# Mutations in a minibinder against a Chloroflexota FHA domain-containing protein

The target is an FHA domain-containing protein from Chloroflexota, and the sequence used may represent one domain of it.

Target sequence: MTSEPRQRQTSLLGKPAAEIPEPNLHPSLTNPHLEPAPRYLLLQFGGPGKTVTTLSFEVKEKTLVGRSDVVANFMPDLDLTPFGGQIAGVSRKHANIIKREDGLYIEDLGSTNGSSLNQTPIEPDQLYPLRDGDEIELGRLKIVMRFVNDPR

Starting binder, 80 residues: GSEEIMELFLKFVERKGVTEEELMSPAIFKVLRSFYEELTKNMSEKEKEKFKEDFEKFLDEFYELLEEMREEEEKKRKQQ

Predicted starting complex, target first:
């Protein structure tokens, strides 16, 4: 009977837990102040207190953030080109915004000009938690993020 | 140069019926890509390589124009 080996797929269970890849989480992600992921992000461009342009974005499981490239026929999920991304040095594939059960995260993808979270540079390929009111800087483009659950 | 490309783009936008709202939205990427494809469909690889710099300059100028338009609209709202 197949249930016996539940073997159960012992070959699958034969691996020590240490061999299972852990998420690429920054150590500070164990901080108890994590906020739940919102339904929407309101992106505010132009810096604190001087918001010039805003964009409302529905949060997905994974969002590739960057700038488009018309000649290469490339467009990320969240295109910053219309908001000055090209001049600010945003990479085509700059960052991911990732929704998890315990909140929302940002990950720099090895961008040319790097990323910062609240004026602190972040390491590439590591997840950093995002909170309402956080400021990210992708290259030289500053974006204040508001967590919103009402699309208006 | 990029000036000629801008003139061609404005005619393309008018012909295709692209709205100002679409020009100022993420939908603009498909419009720009379609425009690029129309301009380059009969070009060799060498011609495309030579054209790339001019087209990218046009894109920079176009995106700067869009940002200026957004800033002007925001100023009008704040002055009311």
């Amino acid at each position: 009977m197949t249930s016996e080996p539940r073997q159960r797929q012992t070959s699958l269970l034969g691996k020590p837990a240490a061999e299972i890849p852990e998420p690429n989480l920054h150590p500070s992600l164990t901080n108890p102040h994590l906020e739940p992921a919102p339904r929407y992000l309101l992106l505010q461009f132009g810096g604190p207190g001087k918001t010039v342009t805003t964009l409302s974005f529905e949060v997905k499981e994974k969002t590739l953030v960057g700038r488009s490239d018309v000649v290469a026929n490339f467009m990320p999920d969240l295109d910053l080109t219309p908001f000055g991304g090209q001049i600010a040095g945003v990479s085509r594939k700059h960052a991911n915004i990732i929704k998890r059960e315990d909140g929302l995260y940002i990950e720099d993808l090895g961008s040319t000009n790097g990323s910062s979270l609240n004026q602190t540079p972040i390491e590439p390929d590591q997840l950093y938690p995002l909170r309402d009111g956080d400021e990210i800087e992708l290259g030289r483009l500053k974006i204040v993020m508001r967590f919103v659950n009402d699309p208006r | 140069g990029s000036e000629e490309i801008m003139e061609l783009f404005l005619k393309f936008v008018e012909r295709k019926g692209v709205t100002e709202e679409e020009l100022m939205s993420p939908a603009i990427f498909k419009v720009l890509r379609s425009f690029y494809e129309e301009l380059t469909k009969n070009m060799s690889e060498k011609e495309k390589e030579k054209f790339k710099e001019d087209f990218e300059k046009f894109l920079d100028e176009f995106y700067e124009l869009l940002e200026e338009m957004r800033e002007e609209e925001e100023k009008k709202r704040k002055q009311q």

The site consists largely of target loop residues, including S68, D69, N73 to M75 and T81 to G84, together with helical V70, V71, Q86 and I87 and a nearby strand. The binder faces it with helices 3 and 4. All structures and outcomes are computed predictions, untested by experiment.

## Y36Q/E56Q/Y63L

The predicted effect of Y36Q/E56Q/Y63L on affinity is strongly detrimental. In the starting binder, Y36 rests against target V71, Y63 against T81, and E56 lies near the similarly charged D69. The candidate has no reliable pose. Losing two aromatic rings may outweigh any relief of repulsion, but the mutations cannot be separated.

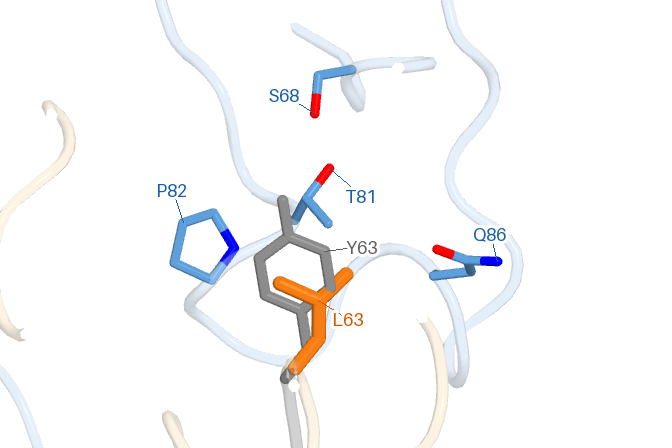
Y63L overlaid on the earlier pose near target S68, T81, P82 and Q86, with the old side chain gray, the new one orange and target residues blue. Each close-up shows one of several predicted models, with close polar atoms joined by dashes; the text counts only contacts that most of the models share.

## F29L/E56W/L59M

Against the starting binder, F29L/E56W/L59M is predicted to be far worse. Binder F29 originally contacts target S68, V70, N73, F74 and M75, L59 meets V70, and E56 neighbors D69. The model cannot place this candidate with confidence, so the responsible mutation is unclear.

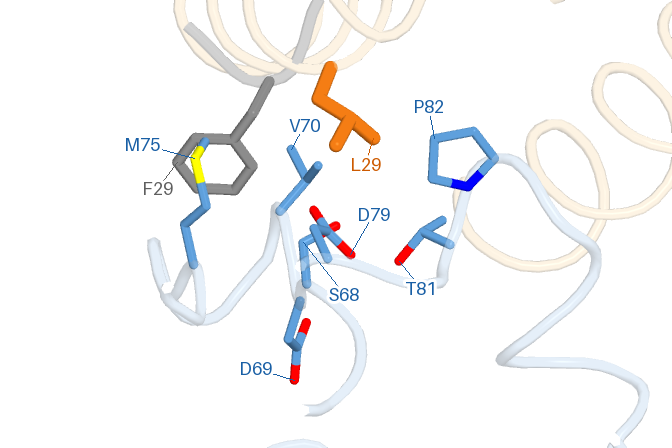
F29L near target S68, V70, M75 and T81.

## F29A

For the binder carrying F29A, predicted association is disfavored relative to the starting design. Of the target residues that the ring touches, alanine retains only M75. A methyl group is probably too small to span this surface.

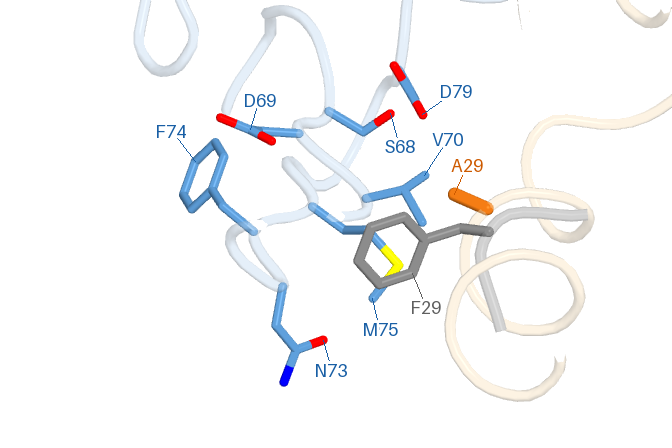
F29A near target S68, V70, N73, F74 and M75.

## K30F/E61L/E67M

The expected effect of K30F/E61L/E67M on affinity is beneficial, and this candidate becomes the best design so far. On helix 3, F30 reaches target M75, where lysine had no stable contact. On helix 4, M67 lies against target F83 and G84, whereas glutamate only grazed F83. Binder position 61 stays off the interface, and binder D60 loses its hydrogen bond to Q86. The added nonpolar packing plausibly explains the gain, although no mutation is isolated.

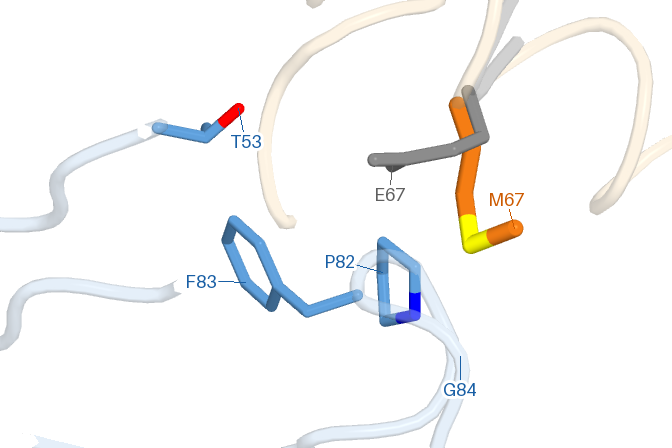
E67M near target T53, P82, F83 and G84.

## E68K

Compared with the best design so far, E68K is predicted to be equivalent and is not kept. Neither side chain makes lasting target contact from this helix 4 position, which may explain why charge reversal is tolerated.

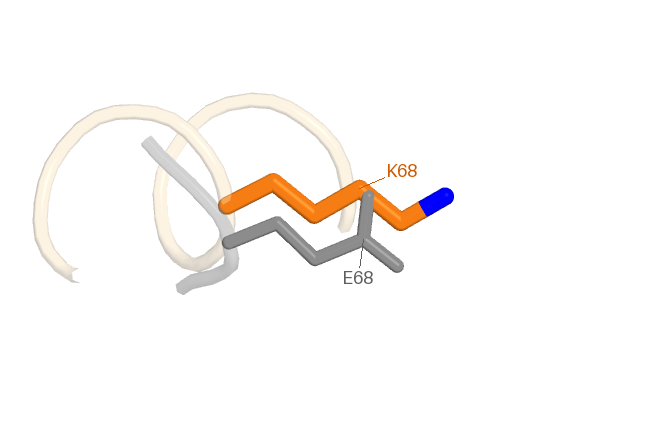
E68K, with no target residue near enough to show.

## M24L

With M24L, modelled association is on par with the best design so far, which is retained. The mutation exchanges similar hydrophobic residues on helix 2, and neither engages the target consistently.

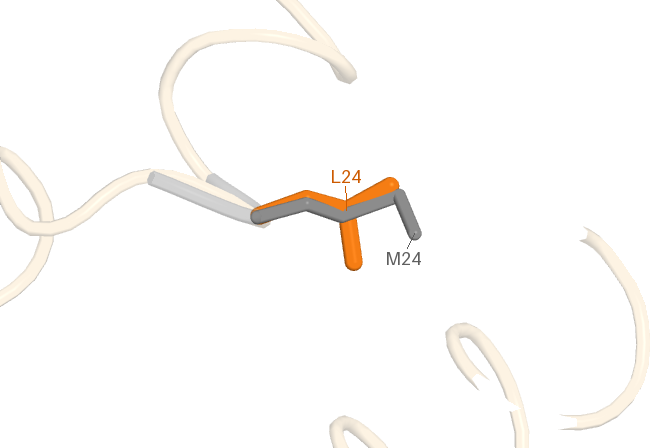
M24L, with no target residue in range.

## F29M/F30Y/L66R

The predicted effect of F29M/F30Y/L66R on affinity is strongly detrimental. Binder M29 keeps target V70, N73 and M75 but loses S68 and F74. Y30 still meets M75, and R66, like the leucine before it, touches P82. Reduced packing at position 29 is a plausible cause, though the added hydroxyl and charge may also contribute.

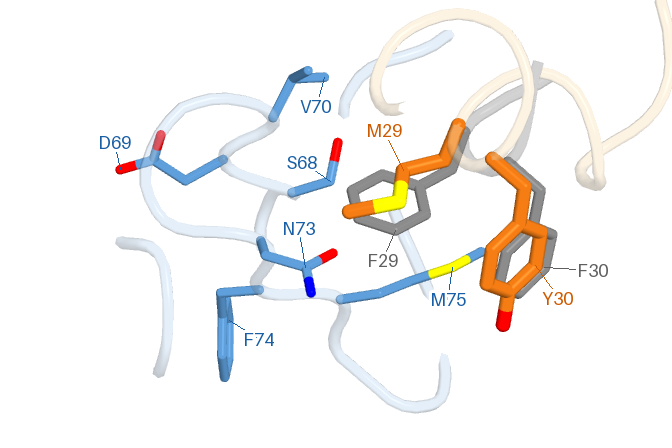
F29M and F30Y near target S68, V70, N73, F74 and M75.

## Y36F

Y36F is computed to be worse than the best design so far. The ring still contacts target V71 without its hydroxyl. Elsewhere in the binder, E56 gains contact with V71, while F55 loses V71 and Y63 loses P82. These shifts suggest slightly altered seating, but reveal no specific role for the hydroxyl.

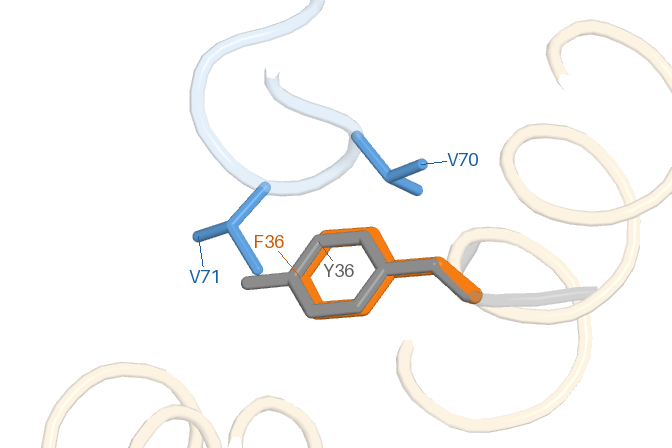
Y36F near target V70 and V71.

## E56W

For the binder carrying E56W, predicted association is disfavored relative to the best design so far. Tryptophan removes the like-charge pairing with target D69 and leans on V71. Both changes look helpful, so the contacts do not explain the decline.

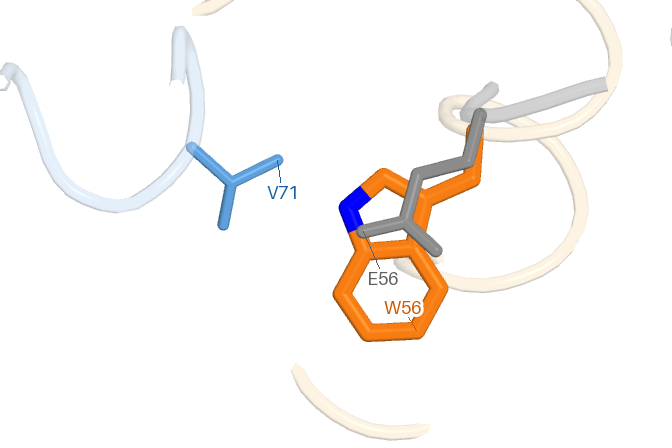
E56W beside target V71.

## E64P

No effect on affinity is expected from E64P, and it is not adopted. Binder E64 touched target I87 in the starting design, but has no stable contact in the best design so far, nor does its replacement. Binder K75 gains contact with T51. Proline usually destabilizes helices, so this tolerance within helix 4 merits caution.

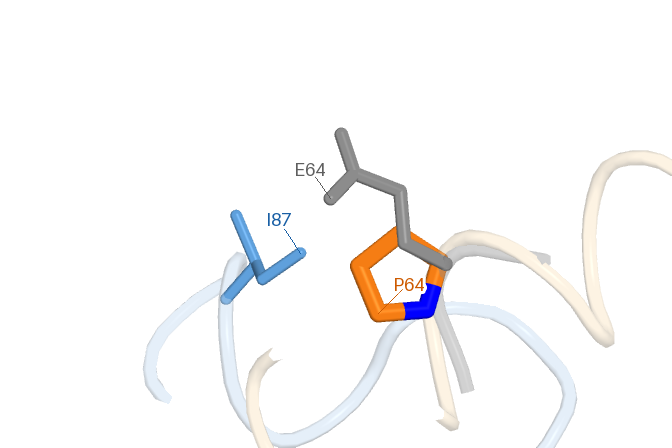
E64P near target I87.

## F29Q

Relative to the best design so far, F29Q is predicted to be far worse. Glutamine hydrogen-bonds to target S68 and touches M75 and T81, but gives up V70, N73 and F74. Binder Y63 also loses P82. The new polar bond apparently cannot replace the broad packing of a phenyl ring.

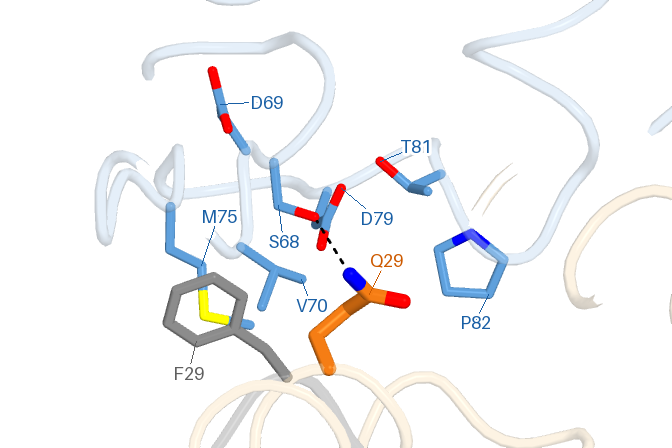
F29Q near target S68, V70, M75 and T81.

## K78R

With K78R, modelled association matches that of the best design so far, so lysine stays. Near the end of helix 4, lysine brushes target T51 and V52, and arginine extends this faint contact to G49 and K50. The charge is conserved, and the contacts seem too peripheral to matter.

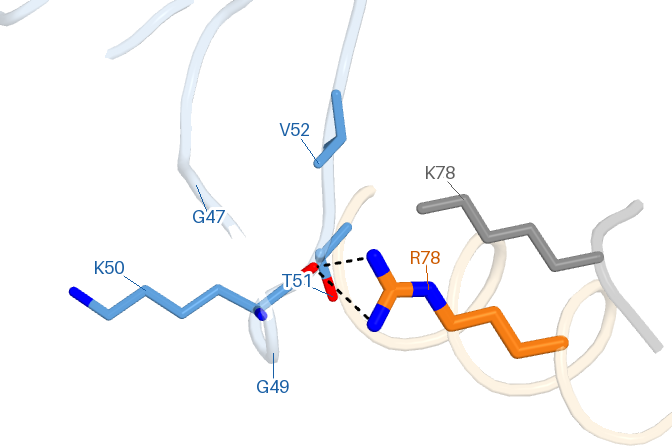
K78R near target G49, K50, T51 and V52.

## R33M

The expected effect of R33M on affinity is strongly detrimental. From helix 3, arginine hydrogen-bonds to the backbone of target V70 and V71 and lies against V70 and N73. With methionine, no dependable pose emerges. Its side chain is long but cannot donate hydrogen bonds, which probably removes an anchor.

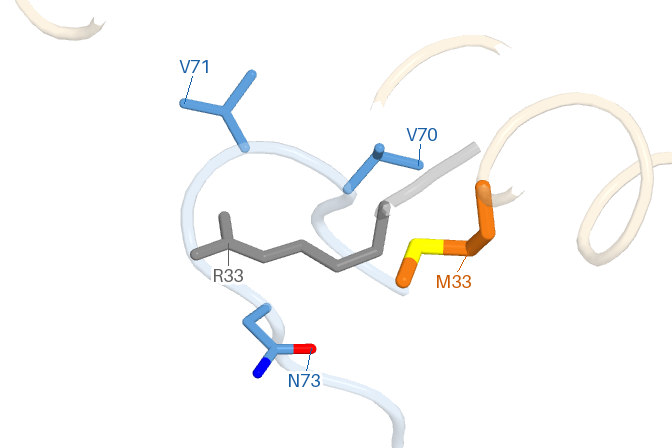
R33M near target V70, V71 and N73.

## R33Q

R33Q is predicted to be far worse than the best design so far. Glutamine keeps only the contact with target N73 and forms neither backbone hydrogen bond. Polarity alone appears insufficient, suggesting that the reach and charged guanidinium group of arginine matter.

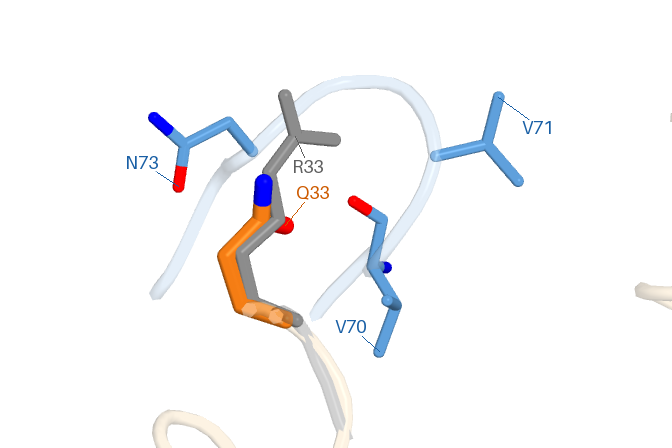
R33Q near target V70, V71 and N73.

## I28Q

For the binder carrying I28Q, predicted association is favored, and this candidate replaces the best design so far. On helix 3, glutamine settles against target P82, which isoleucine only skimmed. Binder P26 also gains P82, Y63 moves from P82 to Q86, and M67 gains I87, while R70 loses T53. The benefit may arise from this wider repacking as well as from the glutamine itself.

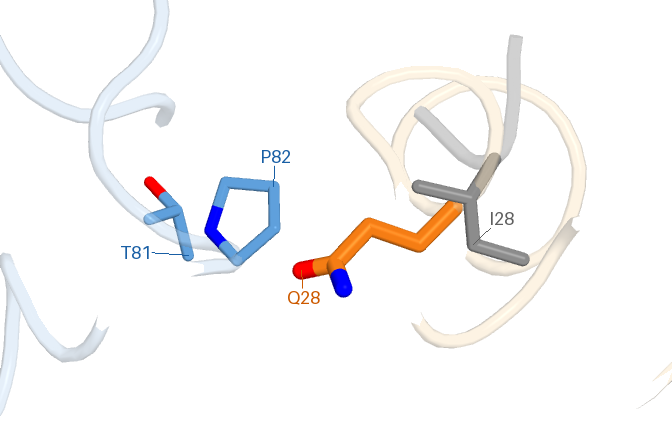
I28Q near target T81 and P82.

## S25G

S25G has no expected effect on affinity and is not carried forward. Both residues make only marginal contact with target P82 from the loop before helix 3. Binder P26 loses its contact with P82, apparently at little cost.

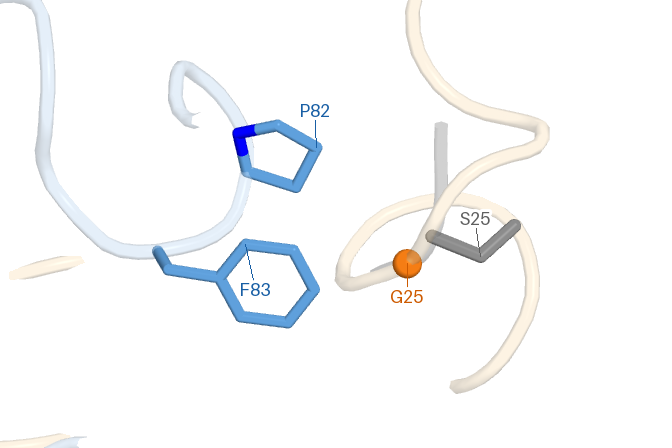
S25G near target P82 and F83.

## P26I/F29W/R33E

Against the best design so far, P26I/F29W/R33E is predicted to be far worse, and its placement is uncertain. It alters binder P26, which rests on target P82 and F83, enlarges the ring at position 29, and reverses the charge at position 33. Glutamate cannot donate the backbone hydrogen bonds that arginine makes. That loss could suffice, so the other two mutations cannot be judged individually.

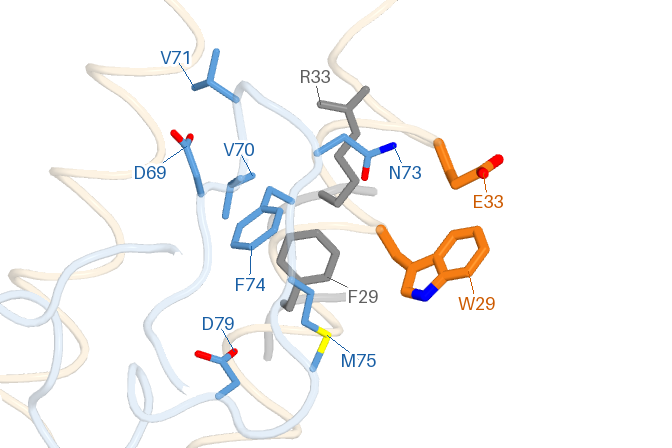
F29W and R33E overlaid on the earlier pose near target D69, V70, V71, N73, F74 and M75.

## The design carrying I28Q/K30F/E61L/E67M

The best design overall carries I28Q/K30F/E61L/E67M. It is predicted to bind far better than the starting design, with a confidently modelled interface.

Final sequence: GSEEIMELFLKFVERKGVTEEELMSPAQFFVLRSFYEELTKNMSEKEKEKFKEDFEKFLDLFYELLMEMREEEEKKRKQQ

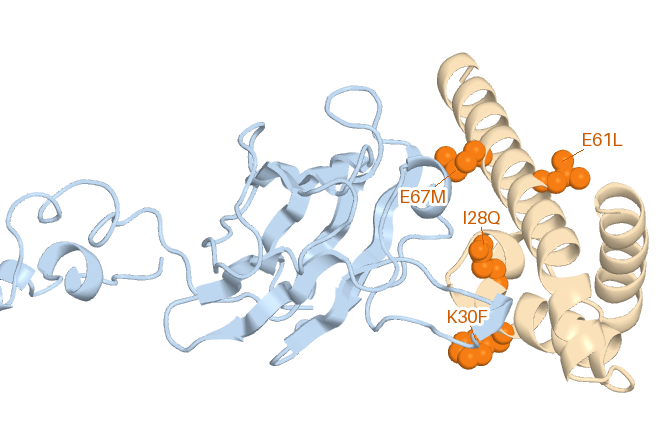
The final complex, with the target pale blue, the binder pale orange and side chains that differ from the start as orange spheres.

## What the predictions favor

The predictions favor phenylalanine at binder position 29, spanning target S68, V70 and N73 to M75, and arginine at 33, bonding to the backbone of V70 and V71. Binder L32, Y36, K52, F55 and L59 surround these two valines, with tyrosine preferred over phenylalanine at 36.

Along the neighboring target loop, the favored design places P26 and Q28 against P82, Y63 against T81 and Q86, and a hydrogen bond from R70 to the P82 backbone. Nonpolar residues appear to suit binder position 30, facing M75, and position 67, facing F83, G84 and I87, although they were introduced together.

The predictions argue against small or polar residues at binder position 29, replacing R33, and tryptophan at 56, even though it removes an apparent charge repulsion. The mutations tried at binder positions 24, 25, 64, 68 and 78, which have little or no target contact, offer no predicted gain.